Q: The target is a CesT family type III secretion system chaperone from an unclassified Pseudomonas: MDMTPAGLLVREICEYLNVDVHSSDLGVVLIEKDGQQWRIDAAEIGQRLIISSDLTTLELEGFAADYYLSMNANLELMRGAWIGLGLDKVLRLYHQESLQGLIAPQVVKILERLVGLHRHIIENKI

The starting design is a 78-residue minibinder: SEKIDELIRILRNLEKLLEDEEDRESIEELIEAIKNRDVEEFFRVEFELITKQLDPIVGRILGNIGIIYYVIVKREES

Predicted complex (target, then binder):
């Protein structure tokens, strides 16, 4: 069956990472890496690849919110990533990339950087 | 509140920097959602707007606005 360019990229990413393709639909990959759960969405509409992973539920007391606000202000550390709050009130680490010219090795390299960033954010809280 | 007014001012400044009319309309929707305390509408519109942006600075500004807004609303409820 022919796949969209986004679907082909997702399949190539899975092959490069040597992981099972558990998501059956176009443009979605679920990956476990270093104990972290990662989601990669490749969308033909908008020509975007979105990489995301859950961080934690936002605690309203103390300085928990201030910590994440300060991470978003740290341009050198965050580079192309950002932290946002979803409708489910879970803080997530996000990274968007244009699909144009994007190849699986580039995505894997980005993911490796994000795994390190995710660990940094979690381990340096408090 | 003063914090809500500050969020709205930041959003209006960001609106001036966005060239896409649909993006500017999304900013207006965010402002209305803030005024109406419609948290679910705010985050629905915000996520859609953020994921259209390739500039991570815009994403981080919007992400922080969402975090701040949620904290304000939830502290008012408690």
């Amino acid at each position: 069956m022919d796949m969209t360019p986004a679907g082909l990229l997702v399949r190539e990413i899975c092959e490069y990472l040597n992981v099972d393709v558990h998501s059956s639909d176009l443009g979605v990959v679920l990956i476990e890496k270093d104990g972290q759960q990662w989601r990669i969405d490749a969308a033909e509409i908008g020509q975007r690849l979105i990489i995301s992973s859950d961080l934690t539920t936002l605690e309203l007391e103390g300085f928990a919110a201030d910590y994440y606000l300060s991470m978003n202000a740290n341009l050198e550390l965050m580079r192309g990533a950002w932290i946002g709050l979803g409708l489910d009130k879970v803080l997530r680490l996000y990274h968007q990339e244009s699909l144009q010219g994007l190849i699986a090795p580039q995505v894997v390299k980005i993911l490796e950087r994000l795994v390190g960033l995710h660990r940094h954010i979690i381990e340096n809280k408090i | 509140s003063e914090k809500i007014d500050e969020l709205i001012r930041i959003l209006r400044n960001l609106e001036k920097l966005l060239e896409d009319e649909e993006d500017r309309e999304s900013i207006e929707e965010l402002i209305e959602a803030i005024k109406n305390r419609d948290v679910e509408e705010f985050f629905r519109v915000e996520f859609e707007l953020i994921t259209k942006q390739l500039d991570p600075i815009v994403g981080r500004i919007l992400g922080n606005i969402g975090i701040i807004y949620y904290v304000i609303v939830k502290r008012e409820e408690s």

How does it sit?

A: Every structure and binding effect here is a computational prediction, not a measurement. The binder's third helix lies along target strands, near W82, L85 and Y94. The following loop reaches target R48 and Q96, and the fourth helix meets target L60, L69 and N72.

Q: Binder R60 hydrogen-bonds to the backbone of target N72, R79 and A81, and binder N64 to target L69 and N72. Is R60Q/N64E likely to hurt the interaction?

A: Yes, it likely hurts badly. Of those bonds, only the one from position 60 to the N72 backbone survives. Glutamine has less reach than arginine, and glutamate cannot donate hydrogen bonds, so either edit could be responsible.

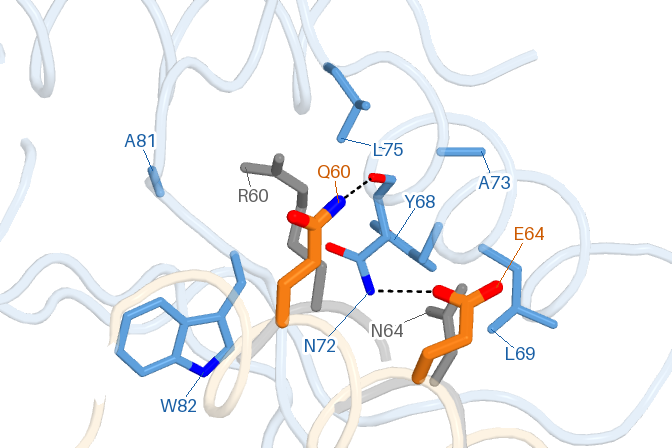
R60Q/N64E near target L69, N72 and W82, with old side chains gray, new ones orange and target residues blue. Each close-up shows one of several predicted models, with close polar atoms joined by dashes; some don't hold up in repeat predictions, and the text doesn't count them.

Q: Binder K52 makes a backbone bond to target R48, while binder K74 and R75 engage target L60. Which way does K52I/K74R/R75H shift affinity?

A: Predicted affinity falls steeply. R74 still meets target L60, but I52 loses the backbone bond and H75 has no lasting contact. Both the loop and the helix end probably lose anchorage.

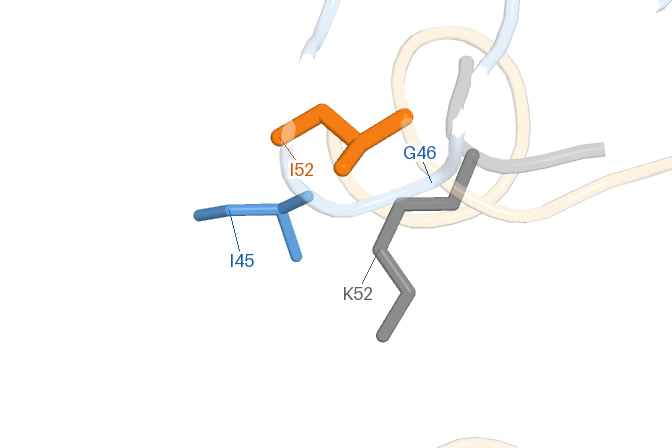
K52I near target I45 and G46, with the old binder overlaid on the new pose.

Q: Binder L54 rests against target R48, E97 and S98, N64 against target L69 and N72, and Y70 against target L60, L85 and K89. Does L54Y/N64T/Y70E make a better binder?

A: No, a worse one is predicted. T64 still bonds to target N72 and E70 forms a salt bridge with target K89, but E70 leaves L60 and Y54 finds no stable partner. The charge pair may not repay the lost packing.

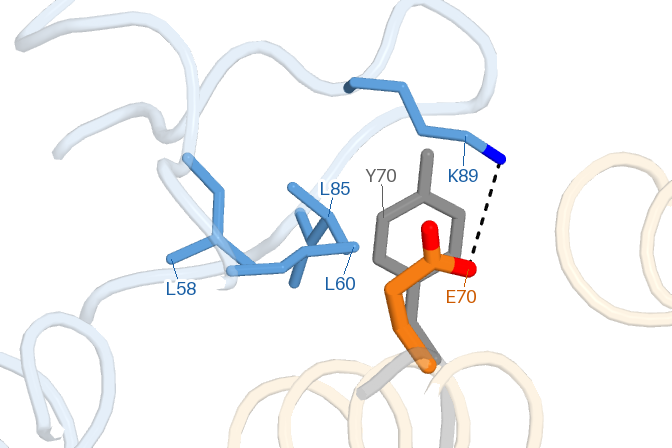
Y70E beside target L60, L85 and K89.

Q: Binder N13 and L14, in the first helix, have no persistent target contact. Verdict on N13E/L14I?

A: Detrimental, as modelled. Neither new residue engages the target, and although binder L54 loses target E97, the contacts offer no clear explanation.

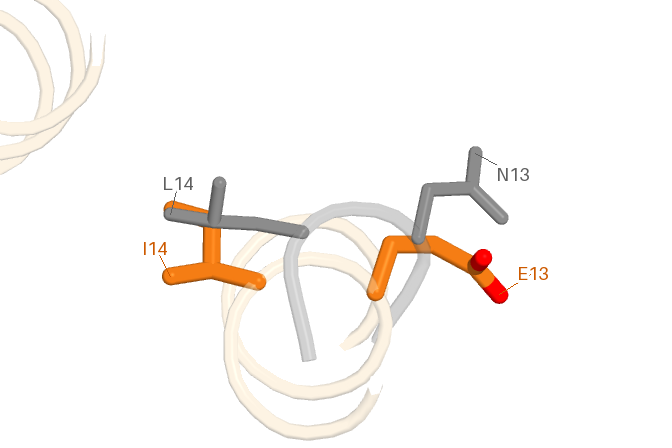
N13E/L14I, with no target residue near enough to draw.

Q: Binder F43 lies against target L85 and L87, F47 against target Y94, and R60 against target N72 and W82. Would F43V/F47L/R60Q harm binding?

A: Yes, the predicted harm is large. V43 and L47 keep those partners, but Q60 only grazes its site. The lost hydrogen bonds may matter, as may the smaller hydrophobic side chains.

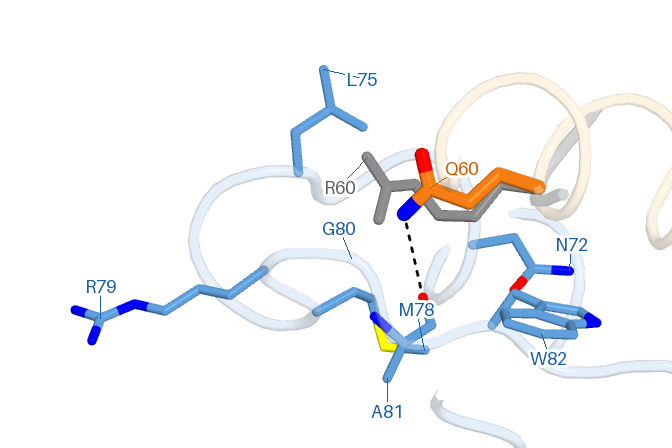
R60Q near target N72, R79, A81 and W82.

Q: Binder R60 bonds to the target backbone, I67 nestles against target L69 and L91, and K74 touches target L60. Predict the direction for R60Q/I67L/K74V.

A: Affinity likely drops sharply, and the binder cannot be placed reliably. R60Q is a recurring suspect, though leucine's different branching might also fit poorly at 67.

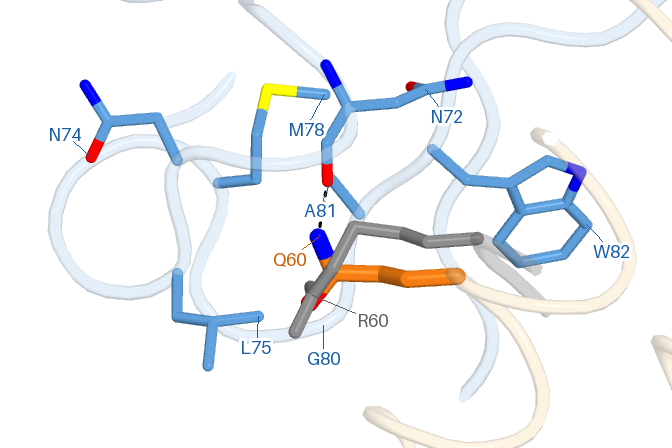
R60Q near target N72, A81 and W82.

Q: Binder G59 only brushes target W82, and N64 bonds to target L69 and N72. Does G59L/N64S improve the binder?

A: Yes, it is predicted to, and this becomes the running best. L59 settles against target W82, while S64 keeps only the bond to N72. Leucine plausibly covers exposed aromatic surface and steadies the helix, but neither edit is isolated.

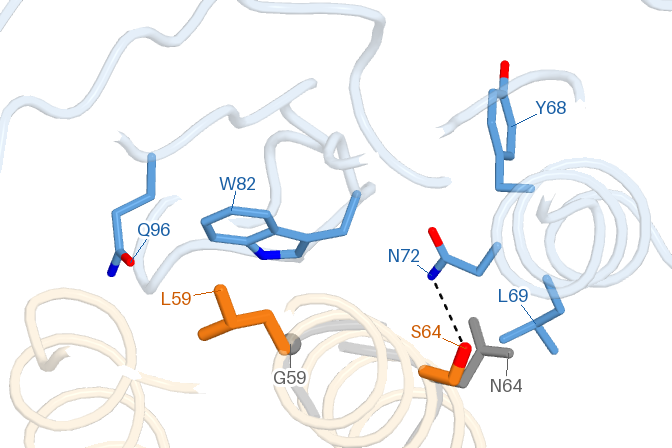
G59L/N64S beside target L69, N72 and W82.

Q: In that design, binder G63 skims target N72, W82, I83 and G84, and I67 contacts target L69, I83 and L91. Verdict on G63P/I67A?

A: Strongly detrimental in the prediction, with no dependable binding arrangement. Proline probably disrupts the helix, and alanine would leave the hydrophobic patch underfilled.

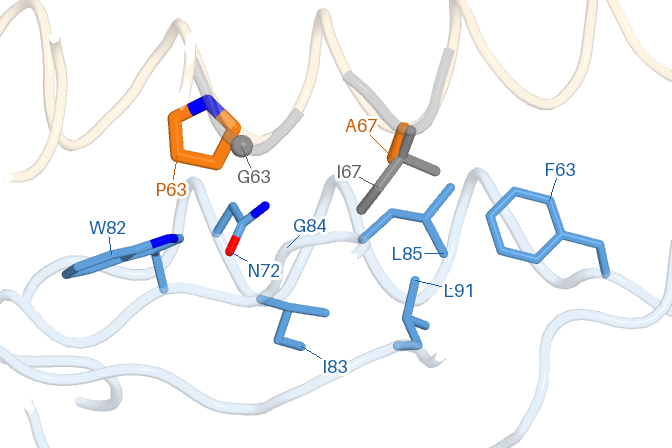
G63P/I67A near target W82, I83, G84 and L91.

Q: Binder Q53 leans on target R48, and S64 bonds to target N72. Is Q53N/S64N likely to hurt?

A: Yes, it likely does. Yet N53 adds a hydrogen bond to target R48, and N64 recovers its contacts with target L69. The contacts don't explain this, and extra hydrogen bonds are evidently no guarantee of a gain.

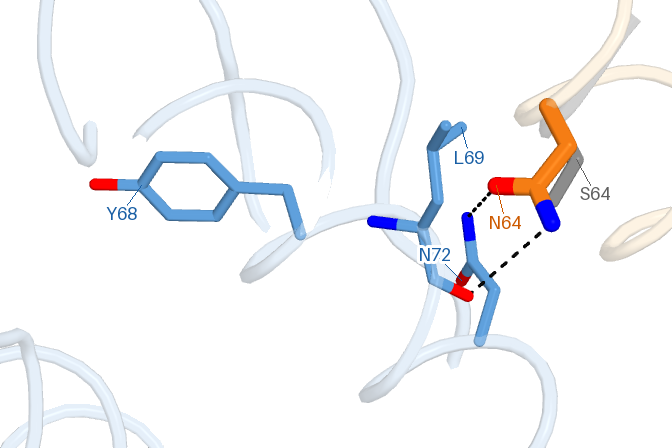
S64N beside target L69 and N72.

Q: Binder Q53 touches target R48, and R60 now bonds to the backbone of target N72 and R79. Where does Q53Y/R60F move affinity?

A: Downward, by prediction. Y53 makes a backbone bond to target Q96, and F60 lies against target N72, A73 and L75. Its ring cannot replace arginine's hydrogen bonds, which may be the cost.

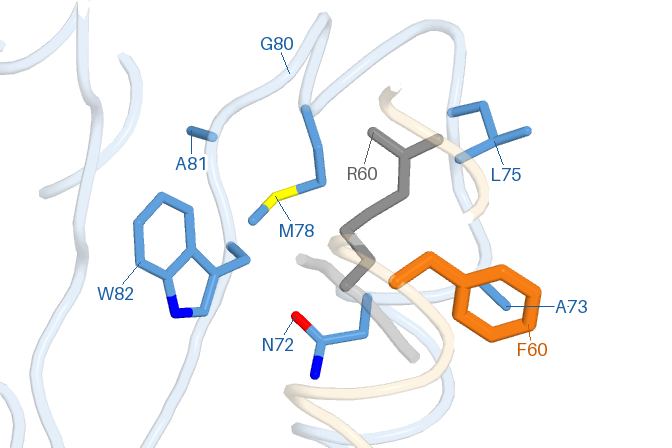
R60F near target N72, A73 and L75.

Q: Binder F43 covers target L85, and G63 sits lightly by target W82 and G84. Does F43N/G63D give a better binder?

A: No, the modelled binding is much worse. N43 disengages, D63 hydrogen-bonds to target W82, and binder I50 loses target W82 and Q96. Aspartate may crowd a close approach, while asparagine gives up hydrophobic cover.

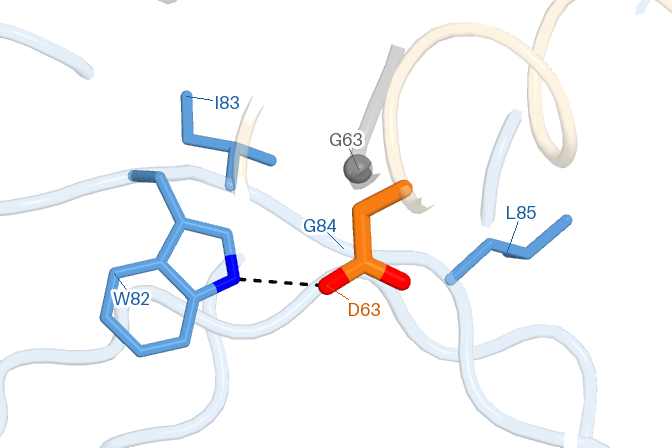
G63D beside target W82, I83 and G84.

Q: Binder R9 has no regular target contact, P56 touches target G80, and R60 engages target N72, R79 and W82. Verdict on R9E/P56S/R60S?

A: Beneficial, as computed, and it is the new running best. E9 stays out of contact, S56 still meets target G80, and S60 bonds to the target N72 backbone. Arginine is therefore dispensable here. Serine may supply that bond more compactly than arginine or glutamine, though the credit cannot be divided.

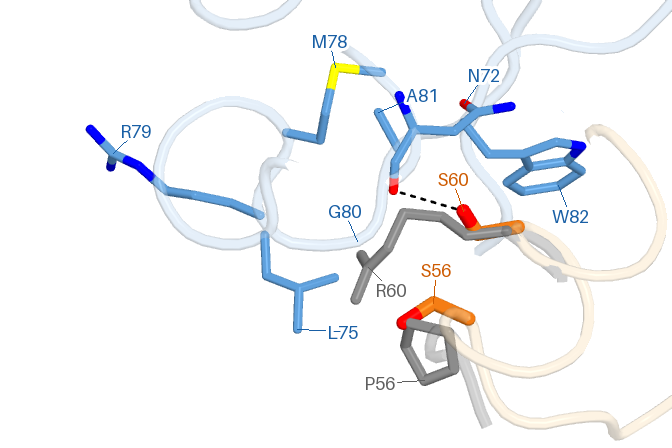
P56S/R60S near target N72, G80 and W82.

Q: By now binder F47 has no consistent target contact, and T51 touches target A43. Would F47H/T51F weaken the interaction?

A: No, it is expected to help, and it takes over as the running best. H47 meets target L87, and F51 spreads across target D41, A43 and I50. Binder E40 also gains a salt bridge to target K89. Fuller coverage of the strands is a plausible reason.

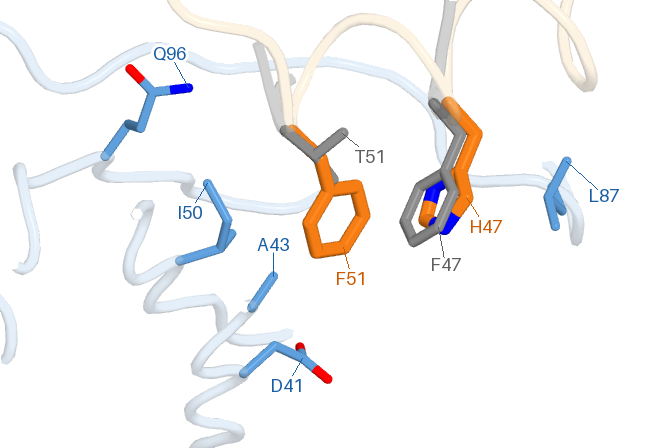
F47H/T51F beside target D41, A43, I50 and L87.

Q: Binder L59 contacts target W82 and Q96, I67 contacts target L69, I83 and L91, and R75 bonds to the backbone of target L60 and G62. Which direction for L59Y/I67N/R75N?

A: Predicted affinity falls a long way, and the binder's placement becomes uncertain. Asparagine at 67 probably suits the hydrophobic patch poorly, though a bulkier 59 or shorter 75 could contribute.

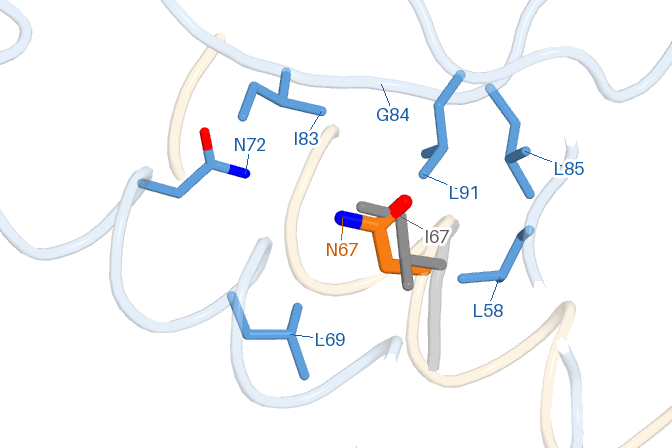
I67N near target L69, I83 and L91, with the variant overlaid on the earlier pose.

Q: Binder E40 pairs with target K89, F51 covers target D41, A43 and I50, and I68 touches target L69. Is the binder better with E40D/F51Y/I68T?

A: No, predicted binding is about the same, so the running best stands. D40 keeps the salt bridge, Y51 keeps the packing and adds a bond to target D41, and T68 largely lets go of target L69. The edits may be individually mild or may offset one another.

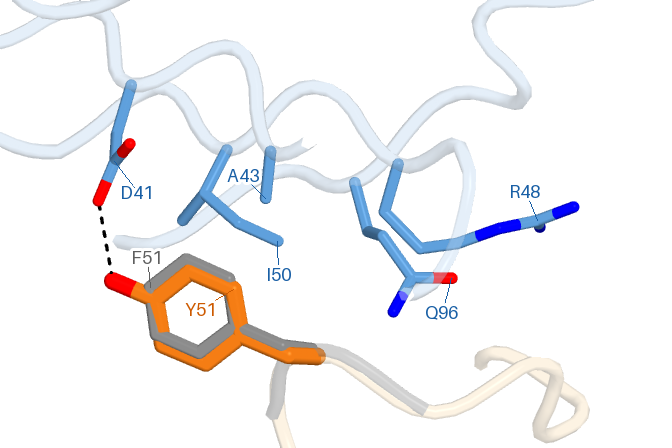
F51Y beside target D41, A43 and I50.

Q: Binder E40 pairs with target K89, G63 lies close to target W82 and G84, and I67 sits among target L69, I83 and L91. Verdict on E40I/G63S/I67R?

A: Severely detrimental, as predicted, and no trustworthy pose emerges. Isoleucine cannot form the salt bridge, serine may crowd position 63, and arginine would bring charge into a hydrophobic patch.

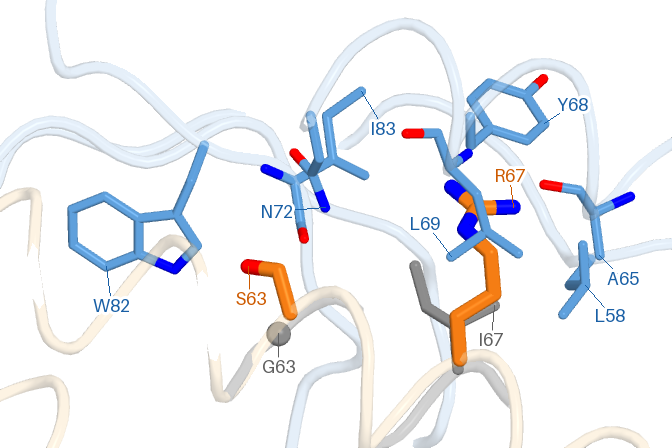
G63S/I67R near target L69, W82 and I83, with the variant overlaid on the earlier pose.

Q: Which design is best overall?

A: The one carrying R9E/F47H/T51F/P56S/G59L/R60S/N64S. Its modelled interface is confident, and its predicted binding is far better than the start's.

Its sequence is: SEKIDELIEILRNLEKLLEDEEDRESIEELIEAIKNRDVEEFFRVEHELIFKQLDSIVLSILGSIGIIYYVIVKREES

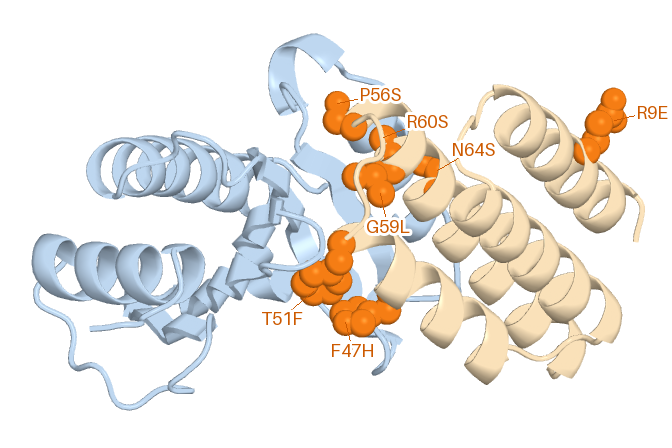
The final complex, with the target pale blue, the binder pale orange and side chains differing from the start as orange spheres.

Q: What does this target want from a binder?

A: The predictions favor hydrophobic cover for its exposed strands: binder F43 on target L85, binder I50 and L59 on target W82, and F or Y at binder 51 over target A43 and I50. They also favor keeping binder I67 against target L69, I83 and L91, with glycine at binder 63. Every design altering either of those fares far worse, though always alongside other edits.

Near target N72, the favored design has small hydrogen-bonding serines at binder 60 and 64. Around the rim it has an acid at 40 for target K89, H47 on target L87, Y70 between target L60 and L85, and R75 reaching the target backbone, while its loop bonds to target Q96.

The predictions argue against glutamine at binder 60, proline or added bulk at 63, small or polar residues at 43 and 67, and giving up packing for a new polar contact.